Mutating a nanobody against hydroxyacylglutathione hydrolase GloC

The surface this nanobody covers on GloC, a hydroxyacylglutathione hydrolase from Clostridiaceae, is made mostly of loops that mix aromatic and charged side chains. All structures and binding changes here are computed predictions, not experimental observations.

Target sequence: MKMSVIQAGAYMTNCYMIIDENTNESIVIDPGDAPDALLKAFKATKTKLSFILLTHGHADHTAAVSEFKKEFGVDVYMNEDDSKLINSGEYMFGTTSENATKCVSDGDELQFGDIKIKCIKTPGHTPGGMCYLIGNCLFSGDTLFNSSIGRTDFPGGNFQTLIDAIKNKLMKLDENIVVYPGHGEKTTIGYEKTHNPFI

Starting nanobody: EVQLVESGGGLVQAGGSLRLSCAASGFTVRSFFMGWYRQAPGKQRVVVASIDFGGKTKYPDSVKGRFTISRDNAKNTVYLQMNSLKPEDTAVYYCAKIVLSRPGKEHWGQGTQVTVSS

Here is the predicted structure of the unmutated complex.
């Protein structure tokens, strides 16, 4: 498995490009902005895009989705609760053209090439926040950061819900799992378990 | 380095209008979500308008149709047009550079007082 990280836009959103080196199939997580730059970077991988994953529906994680849909014609996955908020035009959320084409729920498994993805629903930053576990890598979006957590004061956010999701679902994972957040630097479950000031 | 300076507040009669301005420096307003918030005495600061980097705007129901956020990218300035003002609109109004990810990280101006008399 090969991974590239490209920070996109003024909010420096981490866009992850993940490749199964054996099958040359790939996915993109959170193409958040700068569609021309992200498309150029993706095409340089010379891989077959299988689908797009969205950790949540905020506009800084979705703003390049329309261009990827147009270019590659692939499905976009997100949790239904955030997809509904996009459709209703909710504050801070993306536009309808950036919305999911298919939904995922807690406990769902996706696959590209020979690589499996475990979907973990972690509401609280948004109602449909998702983390994606791929091998030893957790793509946490805006649920868990290095030494921080997602804010919960936007529409659909809830602090206790987010804390419960992190403690009950993420802190139960193997401590060696590497966390790749939506913004900022990577961390580990083990580090956050002992050092995160919110947990 | 990042600075936001609000102006245009004042005393106005119910049903009146005001236009607030927010001059920004240290960053480009076009590249960020920008917002107007208000804080009435003893209450929490709440959003009343936002504009994203693509120009899409959002308003809570309490002000929708009365308030309009806009920006002038050449002047690096954000505006709030407030029409049909009501006494419950009385508050300090703050311009903000919105942070989308982490708690408590907004950059705020000093605020401008709006007082709506009945």
């Amino acid at each position: 498995m090969k991974m590239s990280v490209i920070q996109a836009g003024a909010y420096m959103t981490n866009c992850y490009m993940i490749i199964d080196e054996n099958t040359n199939e790939s996915i993109v997580i959170d193409p958040g902005d700068a569609p021309d730059a992200l498309l150029k970077a993706f095409k340089a991988t010379k891989t077959k895009l299988s689908f797009i994953l969205l950790t949540h529906g905020h506009a800084d994680h979705t703003a390049a989705v329309s261009e990827f849909k147009k270019e590659f014609g692939v499905d976009v996955y997100m949790n239904e609760d955030d997809s509904k908020l996009i459709n209703s035009g909710e504050y801070m959320f993306g536009t309808t053209s950036e919305n999911a084409t298919k939904c995922v729920s807690d406990g769902d498994e996706l696959q590209f090439g020979d690589i499996k993805i475990k979907c973990i629903k972690t509401p609280g930053h948004t109602p449909g926040g998702m983390c994606y576990l791929i091998g030893n890598c957790l793509f946490s979006g805006d649920t868990l950061f290095n030494s921080s957590i997602g804010r919960t004061d936007f529409p659909g956010g809830n602090f206790q819900t987010l804390i419960d999701a992190i403690k009950n679902k993420l802190m139960k994972l193997d401590e060696n799992i590497v966390v790749y957040p939506g913004h900022g630097e990577k961390t580990t479950i083990g580090y956050e378990k002992t050092h995160n000031p919110f947990i | 380095e990042v600075q936001l300076v609000e102006s245009g507040g004042g005393l106005v009669q119910a049903g009146g209008s005001l236009r607030l301005s927010c001059a920004a420096s240290g960053f480009t307003v076009r590249s960020f979500f920008m917002g107007w918030y208000r804080q009435a005495p003893g209450k929490q600061r709440v959003v009343v308008a936002s504009i994203d980097f693509g120009g899409k705007t959002k308003y809570p129901d309490s002000v929708k149709g009365r308030f309009t956020i806009s920006r002038d990218n050449a002047k690096n300035t954000v505006y709030l047009q407030m029409n049909s003002l009501k006494p419950e609109d009385t508050a300090v109004y703050y311009c903000a550079k919105i942070v989308l990810s982490r708690p408590g990280k907004e950059h705020w101006g000093q605020g401008t007082q709006v007082t709506v008399s009945s």

Numbering runs sequentially along each chain, without an antibody scheme, and residues are the binder's unless marked as the target's. Each mutant is made from, and compared with, the incumbent: the best design so far.

1. Problem: How do G to R at position 54 (CDR2) and V to S at position 99 (CDR3) alter the interaction? Solution: The predicted interaction is enhanced, and this mutant becomes the incumbent. G54 has no lasting contact, whereas R54 rests on target A63, hydrogen-bonds to its backbone and forms a salt bridge with target E98. Position 99 keeps its backbone bond to target R151, and K58 gains bonds to the backbone of target E90 and F93. Arginine's reach and charge plausibly help, though neither mutation is tested alone.

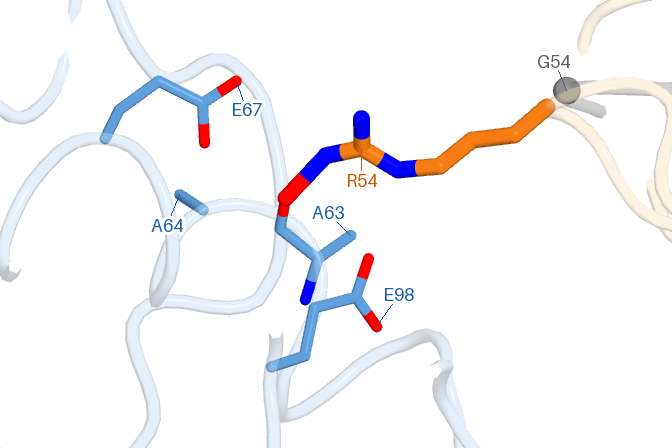
G to R at position 54 near target A63 and E98, with the old side chain gray, the new one orange and target residues blue. The close-ups each come from a single predicted structure, whose polar contacts are dashed; some don't hold up in repeat predictions, and the text doesn't count them.

2. Problem: Do F to V at position 32 (CDR1) and R to W at position 54 leave binding unchanged? Solution: No, predicted binding goes down. The smaller V32 keeps target Y11 but loses target A10. Uncharged W54 lies against target A59 and G94, giving up arginine's salt bridge and hydrogen bond. Either mutation could be responsible.

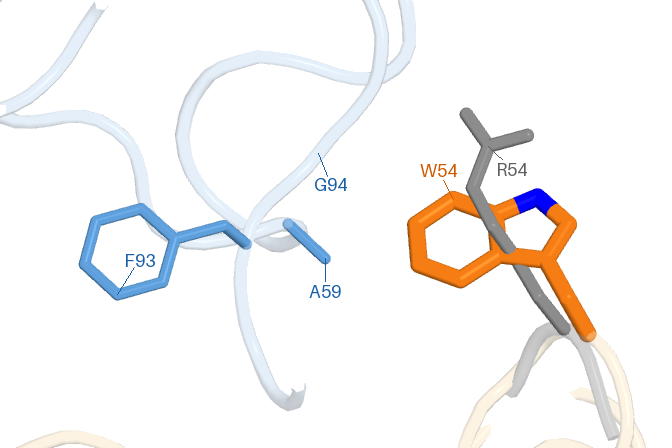
R to W at position 54 near target A59 and G94, with the old binder laid onto the new pose.

3. Problem: Would F to H at position 53 (CDR2) with P to E at position 103 (CDR3) bind less well than the incumbent? Solution: Yes, it is expected to. H53 trades broad packing on target Y11, D33, A59, D60 and A63 for a hydrogen bond to target D33. E103 still meets target R151 but brings negative charge close to target D153. Lost packing and repulsion may both contribute.

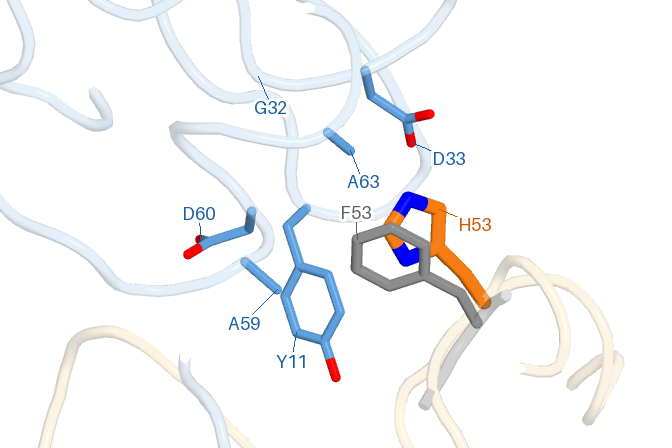
F to H at position 53 among target Y11, D33, A59 and D60.

4. Problem: Should P to T at position 103 be considered a gain-of-binding mutation? Solution: No, it is predicted to lose binding. Proline sits against target R151, which threonine only grazes, and the distant bridge from R54 to target E98 disappears. Proline's rigid ring may hold CDR3 in a suitable shape.

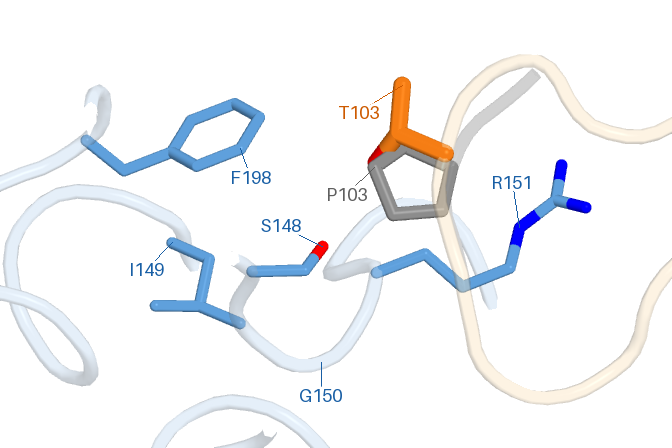
P to T at position 103 near target R151 and F198.

5. Problem: Do F to N at position 53 and S to R at position 101 (CDR3) damage the interface? Solution: Yes, modelled binding suffers. N53, like histidine, exchanges packing for a hydrogen bond to target D33. R101 keeps target H183 but loses target F145 and the backbone-to-backbone bond with target R151, perhaps because arginine is too bulky here.

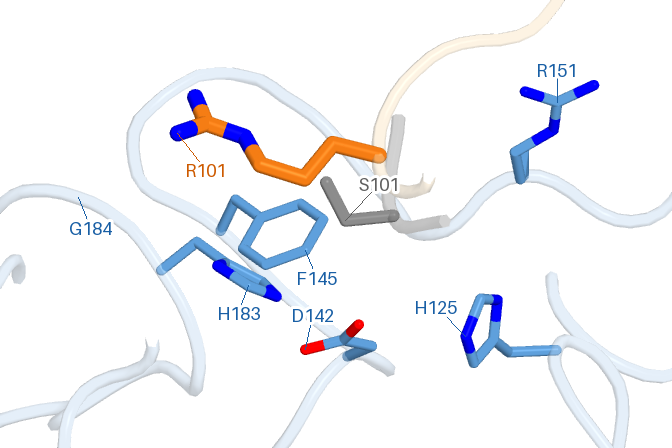
S to R at position 101 near target F145, R151 and H183.

6. Problem: How does F to L at position 32 alter the interaction? Solution: The computed interaction is diminished. Leucine still touches target A10 and Y11, but F53 loses target Y11 and D60, and K58 loses its packing on target G89. The flat ring may fit here better than a branched side chain.

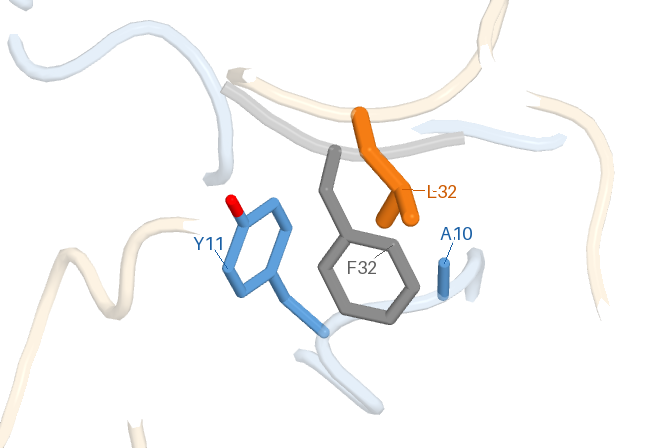
F to L at position 32 beside target A10 and Y11.

7. Problem: Does E to D at position 106 (CDR3) leave binding unchanged? Solution: No, predicted binding goes up, and D106 joins the incumbent. Both acids form a salt bridge with target R151, but the shorter aspartate no longer sits close to target D153. It probably preserves the attraction while easing repulsion.

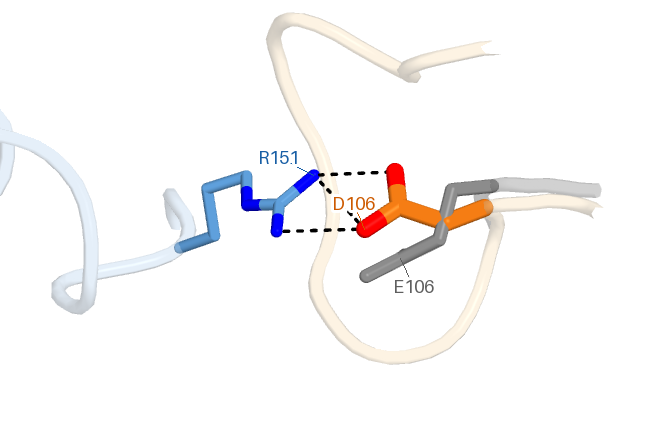
E to D at position 106 beside target R151.

8. Problem: Would F to R at position 33 (CDR1) with R to A at position 102 (CDR3) bind less well than the incumbent? Solution: Yes, far less well by prediction. R33 retains the backbone bond to target Y11 and the packing on target M92, while A102 still meets target F145. The contacts do not explain this large loss, although placing a charge beside hydrophobic methionine could be costly.

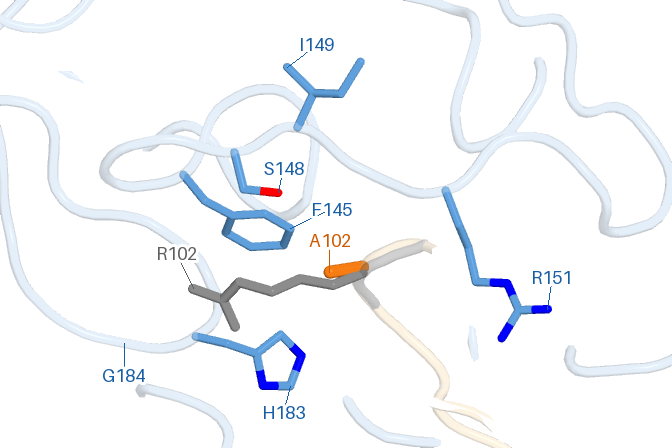
R to A at position 102 near target F145 and H183.

9. Problem: Should S to T at position 101 with D to E at position 106 count as a gain-of-binding mutant? Solution: No, predicted binding falls sharply. T101 loses target F145 and its backbone bond with target R151, which bonds to the R102 backbone instead. R102 also leaves target F145, and P103 leaves target F198. Threonine's extra methyl may displace the loop, while E106 keeps its salt bridge but undoes the preceding improvement.

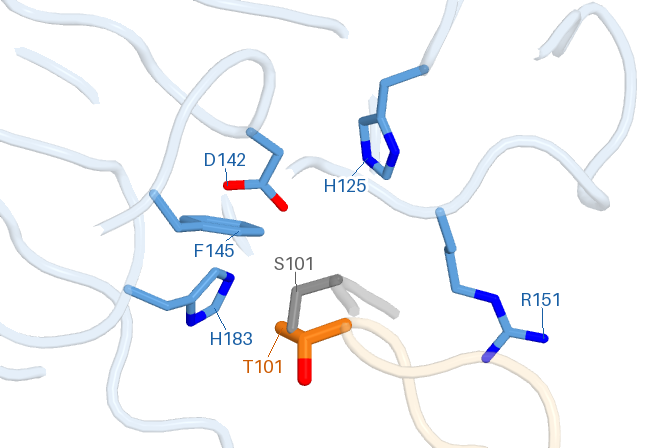
S to T at position 101 near target F145, R151 and H183.

10. Problem: Do S to G at position 50 and Y to N at position 59, both in CDR2, damage the interface? Solution: No, binding is expected to hold about level, and the incumbent stays. Both original residues only brush target Y91. G50 still does, while N59 makes no stable contact, so there seems to be little to lose.

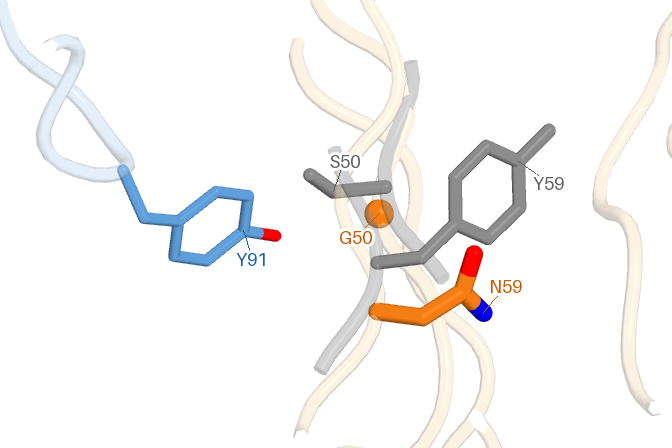
S to G at position 50 and Y to N at position 59, with target Y91.

11. Problem: How do F to I at position 32 and P to L at position 103 alter the interaction? Solution: The modelled interaction weakens. I32 keeps target A10 and Y11, but position 103 moves from target R151 and F198 to target F145 and H183. S101 loses its backbone bond with target R151. CDR3 appears to rearrange, and new hydrogen bonds elsewhere evidently do not compensate.

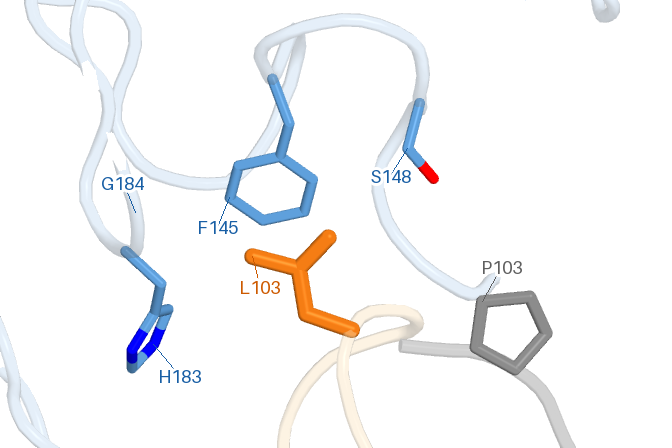
P to L at position 103 near target F145 and H183, with the old binder laid onto the new pose.

12. Problem: With D106 now present, does F to L at position 32 leave binding unchanged? Solution: No, computed binding goes down again. Target A10 and Y11 remain in reach and nothing else shifts, so the contacts offer no explanation. The repeated result suggests a preference for phenylalanine itself.

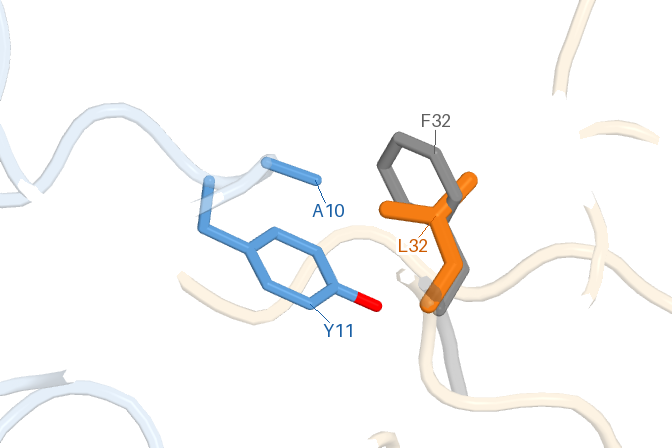
F to L at position 32 with target A10 and Y11.

13. Problem: Would F to A at position 33 with K to N at position 58 (CDR2) bind less well than the incumbent? Solution: No, it is predicted to bind better, and both mutations are kept. A33 preserves the backbone bond to target Y11 and contact with target M92. N58 still bonds to the backbone of target G89 and touches target Y91. New hydrogen bonds link framework Y37 to target Y91, and K56 to the backbone of target E90 and F93. The smaller side chains may let this target loop settle closer.

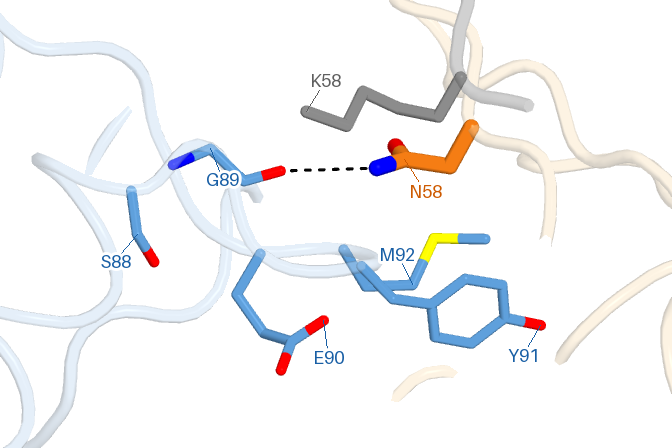
K to N at position 58 beside target G89, E90 and Y91.

14. Problem: Should F to I at position 53 be considered a gain-of-binding mutation? Solution: No, its predicted effect is about neutral, and the incumbent stays. Isoleucine keeps target A59 but loses target Y11, D60 and A63. S50 and D52 gain hydrogen bonds to target Y91 and the target M92 backbone, respectively, while Y37 and N58 lose theirs. The gains may offset the losses.

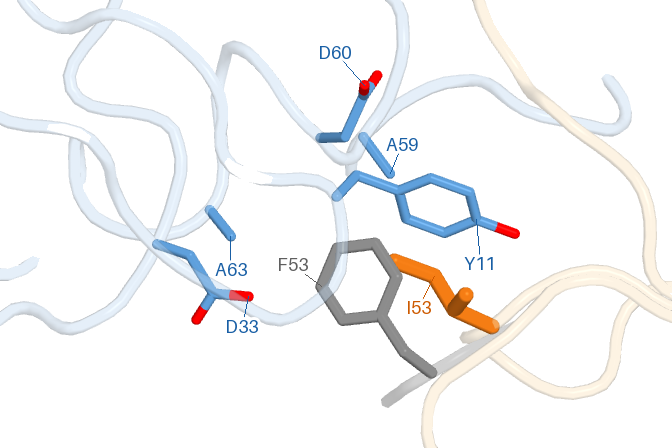
F to I at position 53 among target Y11, A59, D60 and A63.

15. Problem: Do A to F at position 33 and F to I at position 53 damage the interface? Solution: Yes, binding is expected to suffer. F33 adds packing on target Y11 and A59, yet I53 only skims the surface and K56 loses its bond to target E90. Since I53 alone is neutral, the comparison points to phenylalanine at 33 as the liability, at least alongside isoleucine.

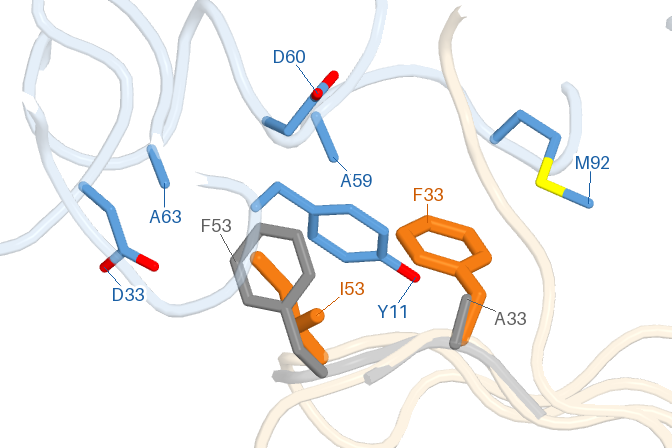
A to F at position 33 and F to I at position 53 near target Y11, A59 and M92.

The best design is mutant 13, which carries A33, R54, N58, S99 and D106. It is predicted to bind far better than the start, with a confidently modelled interface.

Final nanobody: EVQLVESGGGLVQAGGSLRLSCAASGFTVRSFAMGWYRQAPGKQRVVVASIDFRGKTNYPDSVKGRFTISRDNAKNTVYLQMNSLKPEDTAVYYCAKISLSRPGKDHWGQGTQVTVSS

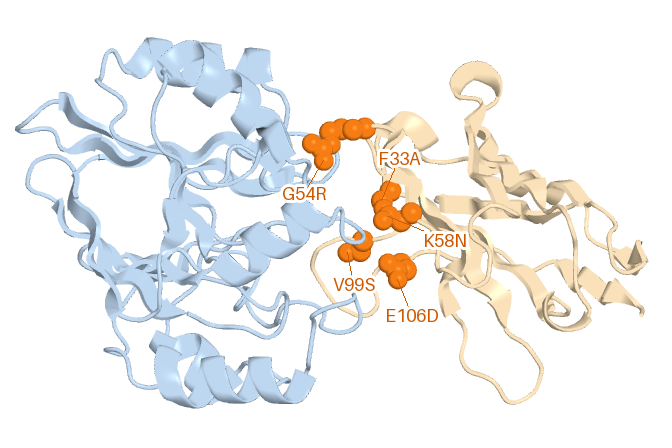
The whole final complex, with the target pale blue, the binder pale orange and side chains that differ from the start as orange spheres.

The predictions favor a CDR3 fitted around target R151, with backbone bonds from positions 99 and 101, a small serine at 101, proline at 103 and a short acid at 106. I98 and L100, never varied, supply hydrophobic packing on target M92 and F154, while R102 lies against target F145.

Around target Y11, they favor phenylalanine at 32, a small alanine at 33 and a hydrophobic residue at 53. R54 pairs with target E98, while Y37, K56 and N58 hydrogen-bond to the target loop from G89 to F93. Positions 50 and 59 appear more tolerant.

The predictions argue against aliphatic replacements for F32, replacing P103, and putting acids close to target D153. On the weaker evidence of paired mutations, they also disfavor polar residues at 53, larger ones at 101, tryptophan at 54, and arginine at 33 combined with alanine at 102.